# Design review: a minibinder for a Streptosporangiaceae thermonuclease family protein

A surface that mixes aromatic rings with charged side chains poses a double problem: a binder must shield the nonpolar groups from water without burying charges that have no partner. The site considered here, on the strands and loops of a thermonuclease family protein from Streptosporangiaceae, presented such a mixture.

Target sequence, possibly one domain of the protein: MYAATVAKVVDGDTLDLVVDLGFGTSHKIRARLVGVYAPELGAAEGKGEQAAEFTRAWAAEHGPVLTVRTFRDRKERYGRYLATITSADGASLGEALVAAGHATTAP

Starting minibinder, 73 residues: DDPEYENPIMNILMEVRQEFEEKLGIELGKAIGRFFYERIKKIPNYEKMSEEEAERLAAEIVAEFYEERRKQQ

Modelled complex:
Amino acid sequence: MYAATVAKVVDGDTLDLVVDLGFGTSHKIRARLVGVYAPELGAAEGKGEQAAEFTRAWAAEHGPVLTVRTFRDRKERYGRYLATITSADGASLGEALVAAGHATTAP
Amino acid sequence: DDPEYENPIMNILMEVRQEFEEKLGIELGKAIGRFFYERIKKIPNYEKMSEEEAERLAAEIVAEFYEERRKQQ
Repeated sequence: MYAATVAKVVDGDTLDLVVDLGFGTSHKIRARLVGVYAPELGAAEGKGEQAAEFTRAWAAEHGPVLTVRTFRDRKERYGRYLATITSADGASLGEALVAAGHATTAP
Repeated sequence: DDPEYENPIMNILMEVRQEFEEKLGIELGKAIGRFFYERIKKIPNYEKMSEEEAERLAAEIVAEFYEERRKQQ
């Protein structure tokens, strides 16, 4: 697991994170939440923007430092991670999105 | 959605470090992460490396790491 901060919320289930590598070096990744699916920006009725705003608010409330676990998937390309994102207290962003109605567990 | 292929070797670094940390312990994960970064930072324009080149280099770096640790034991 990594300590990380949010550099940008791309959409509700996709974030740019600055990951602390632990020897004075950081690395920026684009992480996609594993197993949850939020509407993209530009989706009908502003649903993508609403999900993105939920994610921004969640990160502001539970950050600045978050815990990130990345997952390898042989179908994914290097450069984008499937990830879970949790607060220091163990609150899950993906679960919060689903509970708030901003994401589903099926595409 | 822009794909994040701009730095595939660094992305592999993170995957390798996390794998080592989870399976072999936090200190070994930190050690390979540092070793990996020290190796790649010397390569001009490593950010532009193709995915194929990055995978080959990553395999070499991992093999080098194990060889160096074997010598220390």

All structures and outcomes were computed, by predicting each complex and assessing its interface, and none was measured. Each step altered the incumbent, the best design up to that point. The first incumbent was the starting design, which the model could not place reliably on the target.

## The binder's helices and N-terminal loop

Step 1, M10L/I12L, left the predicted likelihood of binding about the same. Both changes reshaped hydrophobic side chains in helix 1. Neither design had a dependable pose, so contacts could not be compared.

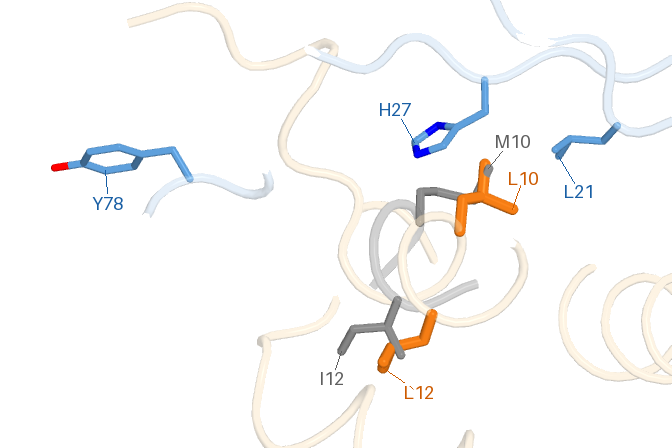
M10L/I12L, with old side chains in gray, new ones in orange and target Leu21, His27 and Tyr78 in blue. Each close-up shows one of several predicted models, with close polar atoms joined by dashes; some don't hold up in repeat predictions, and the text doesn't count them.

Step 2, E4W, was neither favored nor disfavored by the calculation. Replacing an acid in the N-terminal loop with a large aromatic ring offered more surface to bury, yet the binder's placement stayed uncertain.

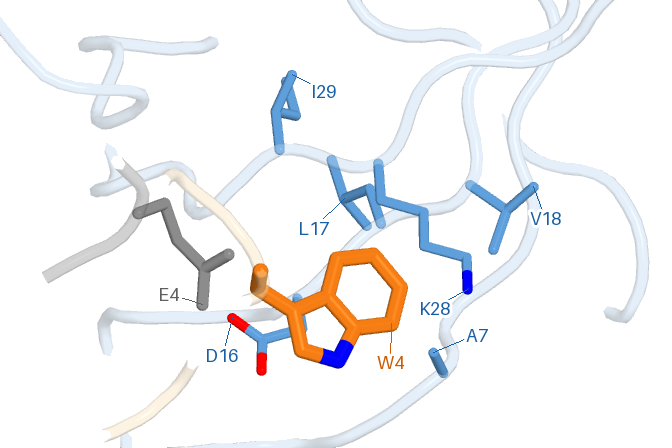
E4W with target Asp16, Val18, Lys28 and Ile29, the old binder laid onto the new pose.

In step 3, E55D made no appreciable difference to the prediction. It shortened a helix 3 side chain while keeping its charge, and no defined interface emerged.

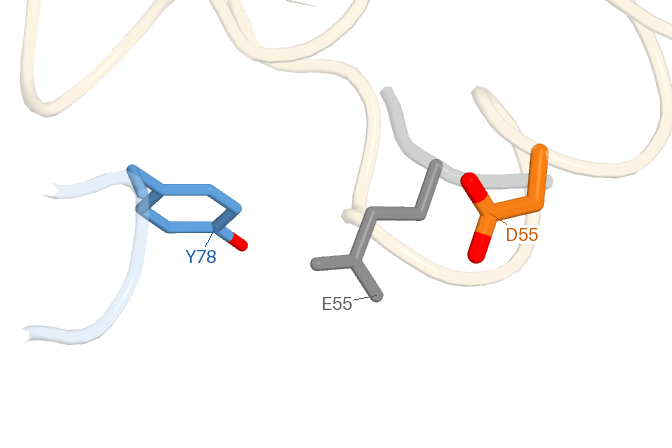
E55D with target Tyr78.

Step 4 tried E22D/R34Q, which the calculation rated level with the incumbent. A shorter acid in helix 1 and the removal of a positive charge from helix 2 left the pose unresolved.

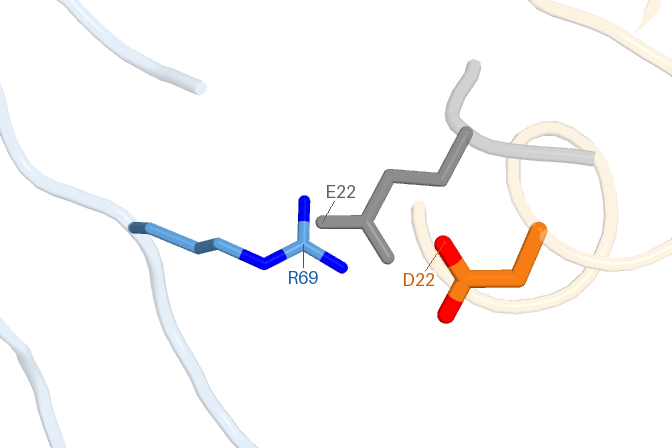
E22D with target Arg69.

After step 5, E21D/E55D, the design was about as likely to bind as before, by the model. Drawing carboxylates closer to the backbones of helices 1 and 3 did not settle the binder.

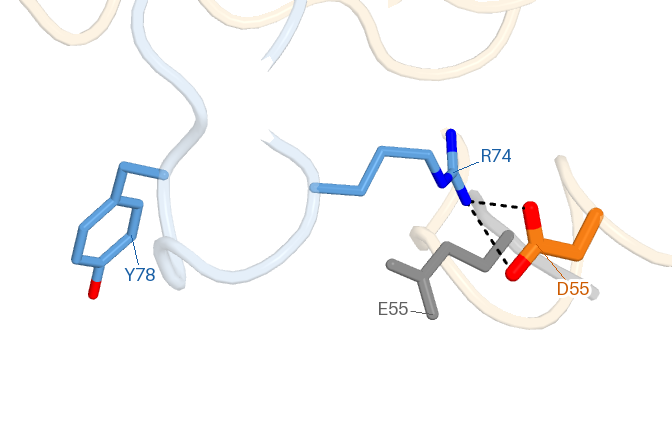
E55D with target Arg74 and Tyr78.

Step 6, M10L/R34K, was also neutral in the calculation. These conservative changes in helices 1 and 2 gave no reliable placement. Nothing tried so far was carried forward.

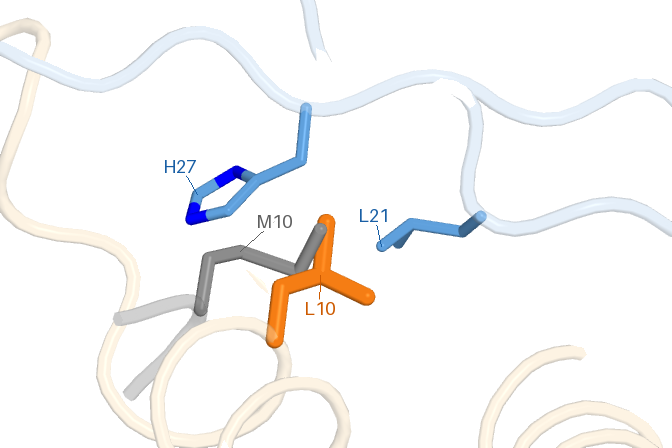
M10L with target Leu21 and His27.

Step 7, D1V/E6Y, was favored by the calculation and became the incumbent. A defined pose appeared, in which binder Val1 lay against target Gly79, and binder Tyr6 against target Gly79, Arg80 and Tyr81. Trading two loop acids for side chains that are easier to bury plausibly gave the binder a foothold on this target loop, although neither change was isolated.

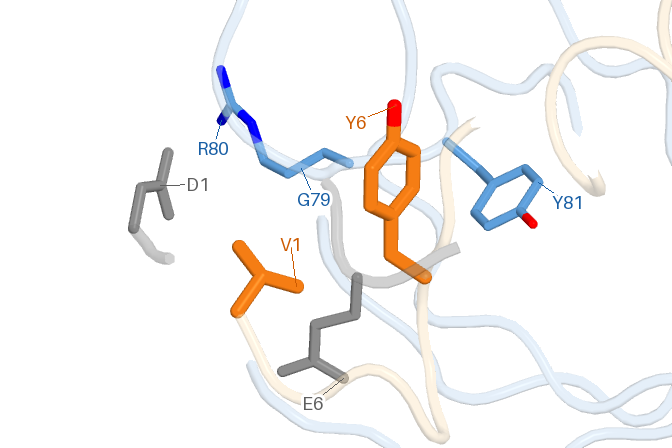
D1V/E6Y with target Gly79, Arg80 and Tyr81, the old binder laid onto the new pose.

## Around target Phe23, Arg72 and Tyr81

Step 8, G33H, made binding far less likely, by the model, and was dropped. Binder Gly33 in helix 2 had only grazed target Phe23, and with histidine there the pose became uncertain. Having no side chain may have let the helix approach this target loop without disturbing the fit elsewhere.

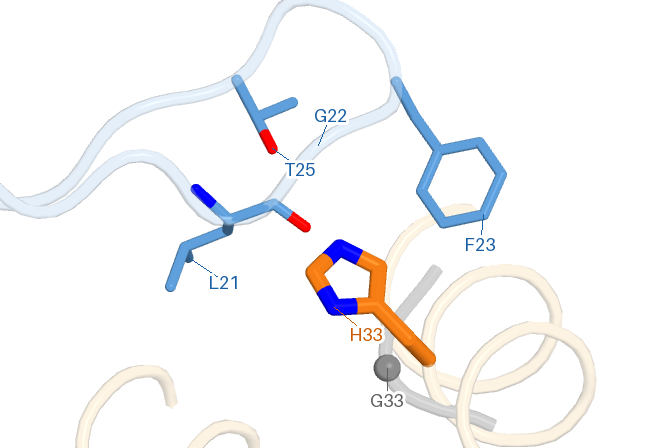
G33H with target Leu21, Gly22, Phe23 and Thr25.

Step 9, N7S/N11D, was more likely to bind, by the model, and both changes were kept. In the binder's loop, Asn7 had brushed target His27 and Tyr81, whereas Ser7 made a backbone hydrogen bond to Tyr81. In helix 1, Asp11 retained the asparagine's packing against target Tyr81 and added packing and a salt bridge with target Arg72.

Binder Val1 also gained contact with target Arg80, while binder Tyr5 lost its packing against target Asp16 and its backbone hydrogen bond with target Arg30. The new contacts presumably outweighed these losses, but the credit could not be divided between the changes.

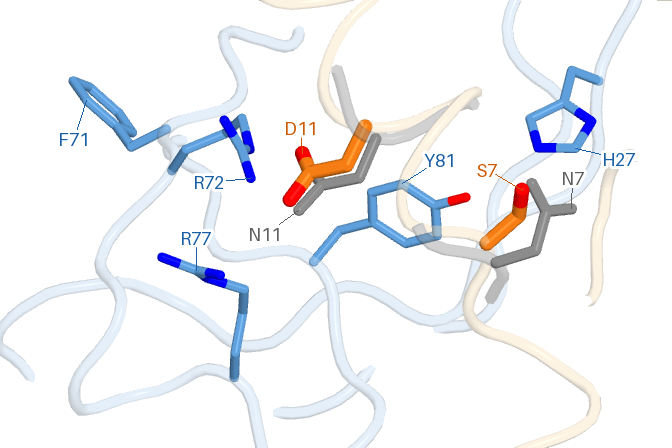
N7S/N11D with target His27, Arg72 and Tyr81.

Step 10, Y37L, was strongly disfavored by the calculation. Binder Tyr37 in helix 2 had rested against target Phe23 and Thr25, and the leucine variant had no reliable pose. Hydrophobicity alone was apparently no substitute for tyrosine's reach and broad ring.

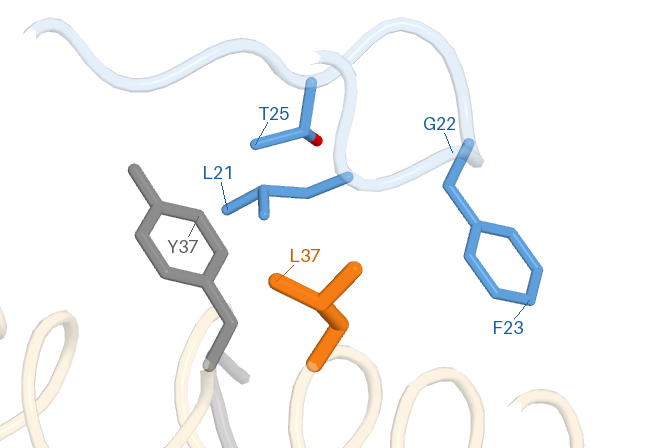
Y37L with target Leu21, Gly22, Phe23 and Thr25.

With step 11, D11E/Y37R, predicted binding became much less likely. The pose dissolved, taking with it the contacts of binder Asp11 with target Arg72 and Tyr81, and of binder Tyr37 with target Phe23 and Thr25. Losing the tyrosine could have been enough, given step 10, so the longer acid could not be judged.

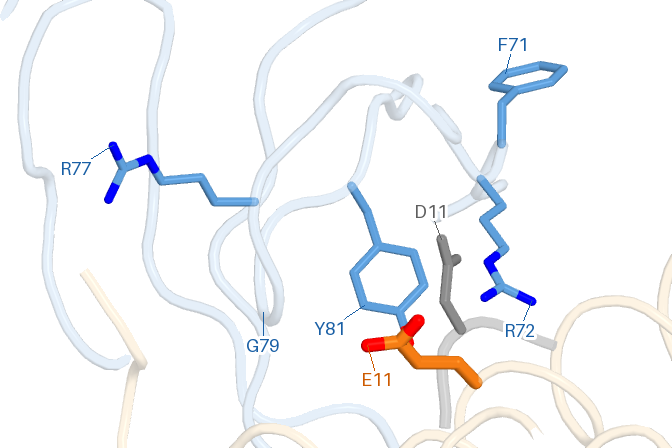
D11E with target Phe71, Arg72 and Tyr81.

## Along the target's Arg69 strand and neighboring loops

Step 12, S7G/E22A, was heavily disfavored by the calculation. Binder Ser7 had hydrogen-bonded to target Tyr81, and Glu22 in helix 1 had formed a salt bridge with target Arg69; the variant could not be placed with confidence. Alanine removed the charge and glycine may have loosened the loop, and either could have been responsible.

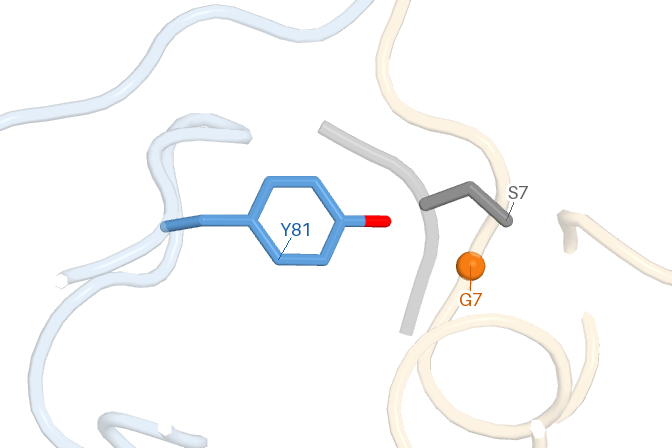
S7G with target Tyr81.

Step 13, E22D/Y37H, was far less likely to bind, by the model. Binder Asp22 still paired with target Arg69, and binder His37 still met target Phe23 and Thr25, adding a hydrogen bond to the latter. Farther away, binder Glu4 gained a salt bridge with target Lys28, and binder Tyr5 gained packing and a hydrogen bond with target Asp16. However, binder Val1 lost target Arg80, and binder Tyr6 lost both Gly79 and Arg80. That loop packing may have mattered more than the gains, though the contacts did not clearly explain so large a decline.

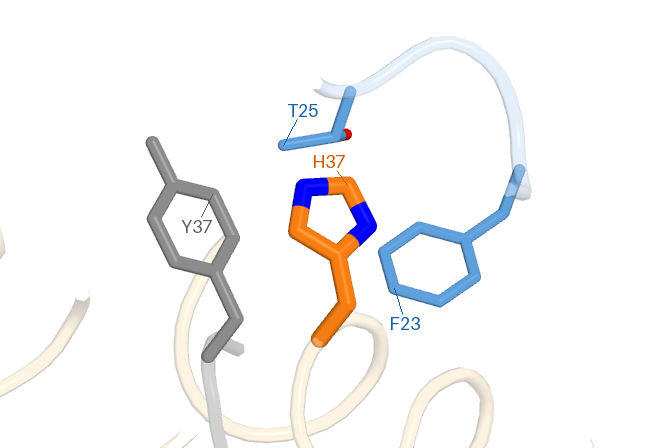
Y37H with target Phe23 and Thr25.

Step 14 introduced E21I/E51N, which the calculation sharply disfavored. Binder Glu21 in helix 1 had hydrogen-bonded to the backbone of target Met1, and Glu51 in helix 3 had paired with target Arg72. No dependable pose remained, perhaps because isoleucine's side chain cannot accept a hydrogen bond and asparagine cannot form a salt bridge.

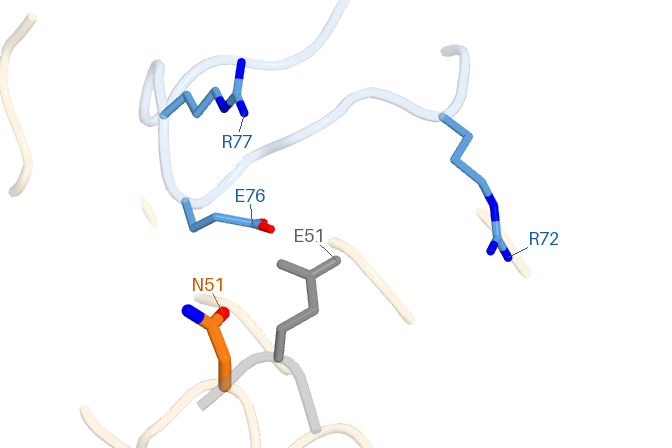
E51N with target Arg72, Glu76 and Arg77.

In step 15, D2F/R34F greatly lowered the modelled likelihood of binding. Binder Asp2 had made only glancing contact with target Arg30, while Arg34 in helix 2 had leaned on target Phe23. Phenylalanine can pack well against either kind of residue, yet with both changes the pose was lost, for reasons the contacts did not reveal.

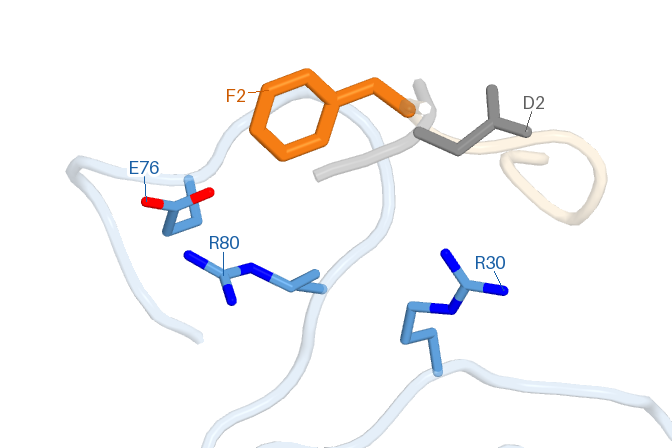
D2F with target Arg30, Glu76 and Arg80.

Step 16, Q18L/E21F, was disfavored by a wide margin in the calculation. Binder Gln18 in helix 1 had packed against target Tyr2 and Arg69 and hydrogen-bonded to target Thr70, including its backbone. Nonpolar replacements could reproduce neither those bonds nor the one from binder Glu21 to target Met1, which may explain why the placement became uncertain. The step 9 design remained the incumbent.

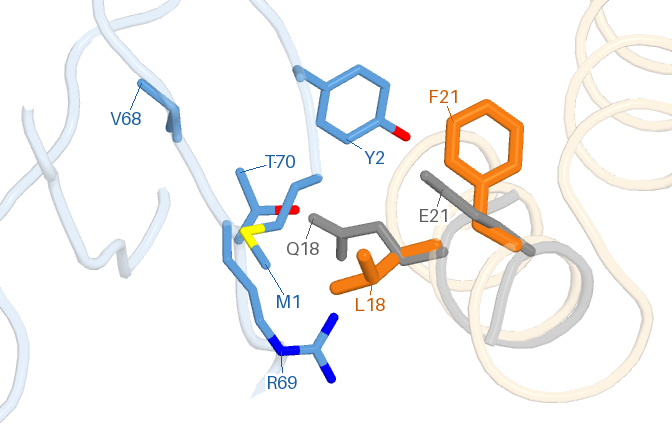
Q18L/E21F with target Met1, Tyr2, Arg69 and Thr70, the variant laid onto the earlier design's pose.

## The binder's N-terminus and helix 2

Step 17, V1S, was favored by the calculation and carried forward. Binder Val1 had lain against target Tyr78, Gly79 and Arg80, whereas Ser1 made no persistent contact. Its neighbor Asp2 gained a salt bridge with target Arg30, although binder Asp11 lost its own with target Arg72. A small polar residue, comfortable in water, may have freed the terminus to bring Asp2 into position.

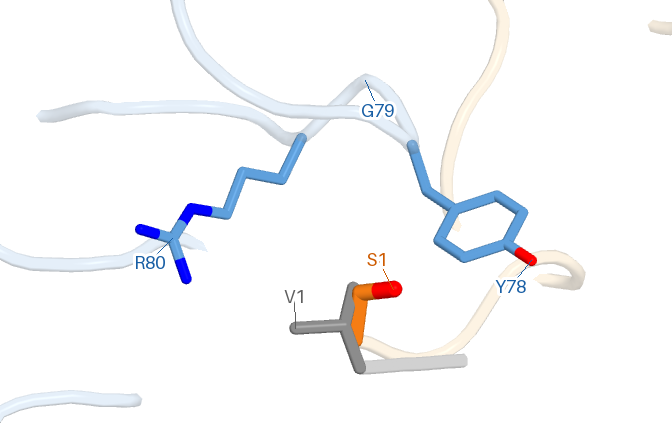
V1S with target Tyr78, Gly79 and Arg80.

Step 18, D2N/G33H, was less likely to bind, by the model, and was set aside. Binder Asn2 only skimmed target Gly79, where aspartate had packed and paired with target Arg30. Binder His33 went well beyond glycine's light touch, packing against target Tyr2, Leu21 and Phe23 and hydrogen-bonding to Tyr2. Binder Glu55 gained packing with target Arg72 and a salt bridge with Arg74, but binder Glu15 lost its bridges to both, and binder Tyr37 left target Phe23. The gains apparently did not repay the losses.

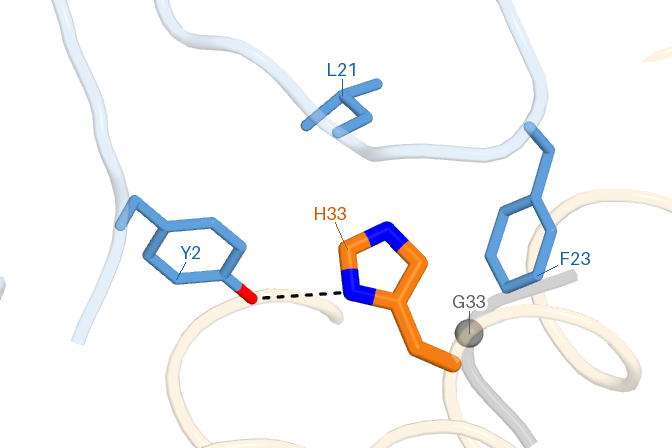
G33H with target Tyr2, Leu21 and Phe23.

Step 19, L24Y/G33H, was strongly disfavored by the calculation and was not kept. Neither leucine nor tyrosine at position 24 in helix 1 engaged the target steadily. Binder His33 met target Leu21 and Phe23 and hydrogen-bonded to Thr25, but the pose shifted. Binder Tyr5, Pro8 and Asp11 gained contacts with target Asp16, Tyr78 and His27, respectively. Meanwhile, binder Asp2 lost its bridge to target Arg30, and binder Tyr6 left target Gly79 and Arg80. Making room for histidine again seemed to disturb the wider fit.

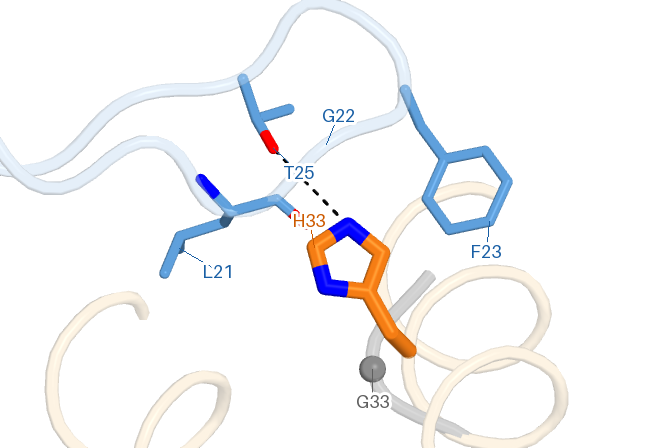
G33H with target Leu21, Gly22, Phe23 and Thr25.

## The interface as a whole

The best design came from step 17 and differed from the start by D1S/E6Y/N7S/N11D. By the model, it was far more likely to bind than the starting design, and its interface was predicted with confidence.

Final sequence: SDPEYYSPIMDILMEVRQEFEEKLGIELGKAIGRFFYERIKKIPNYEKMSEEEAERLAAEIVAEFYEERRKQQ

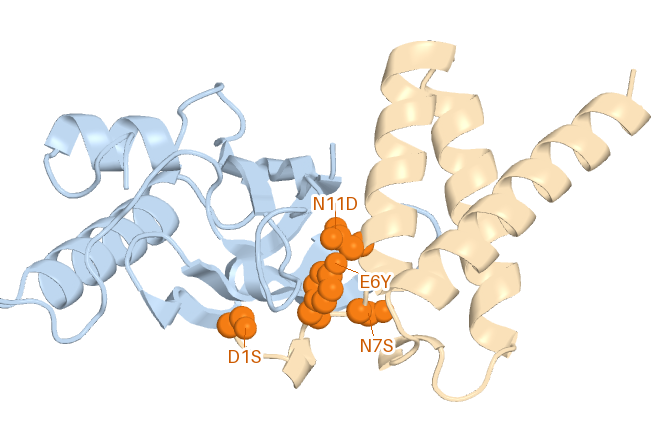
The final complex, with the target in pale blue, the binder in pale orange and side chains that differ from the start as orange spheres.

The predictions favored an N-terminal loop with tyrosine at position 6 against target Gly79 to Tyr81, and serine at 7 making a backbone hydrogen bond to Tyr81, though each arrived with a second change. They preferred serine to valine at position 1, with binder Asp2 paired with target Arg30 and binder Tyr5 against target Lys28 and Arg30.

Helix 1 carried much of the modelled interface. Its hydrophobic Met10 met target His27, and its Met14 met target Tyr2, Leu21 and Tyr81. Its Asp11 packed against target Arg72 and Tyr81, while its polar Arg17, Gln18 and Glu21 hydrogen-bonded to the target's backbone. Acids at binder positions 15, 22, 51 and 55 complemented target Arg69, Arg72 and Arg74. Facing target Phe23, the favored helix 2 kept Gly33, Arg34 and Tyr37.

The predictions argued against histidine at binder position 33 and against replacing Tyr37. Less directly, from paired changes, they argued against removing the acids and hydrogen-bonding groups that faced the target, and against gaining contacts at the cost of binder Tyr6's packing on the target loop.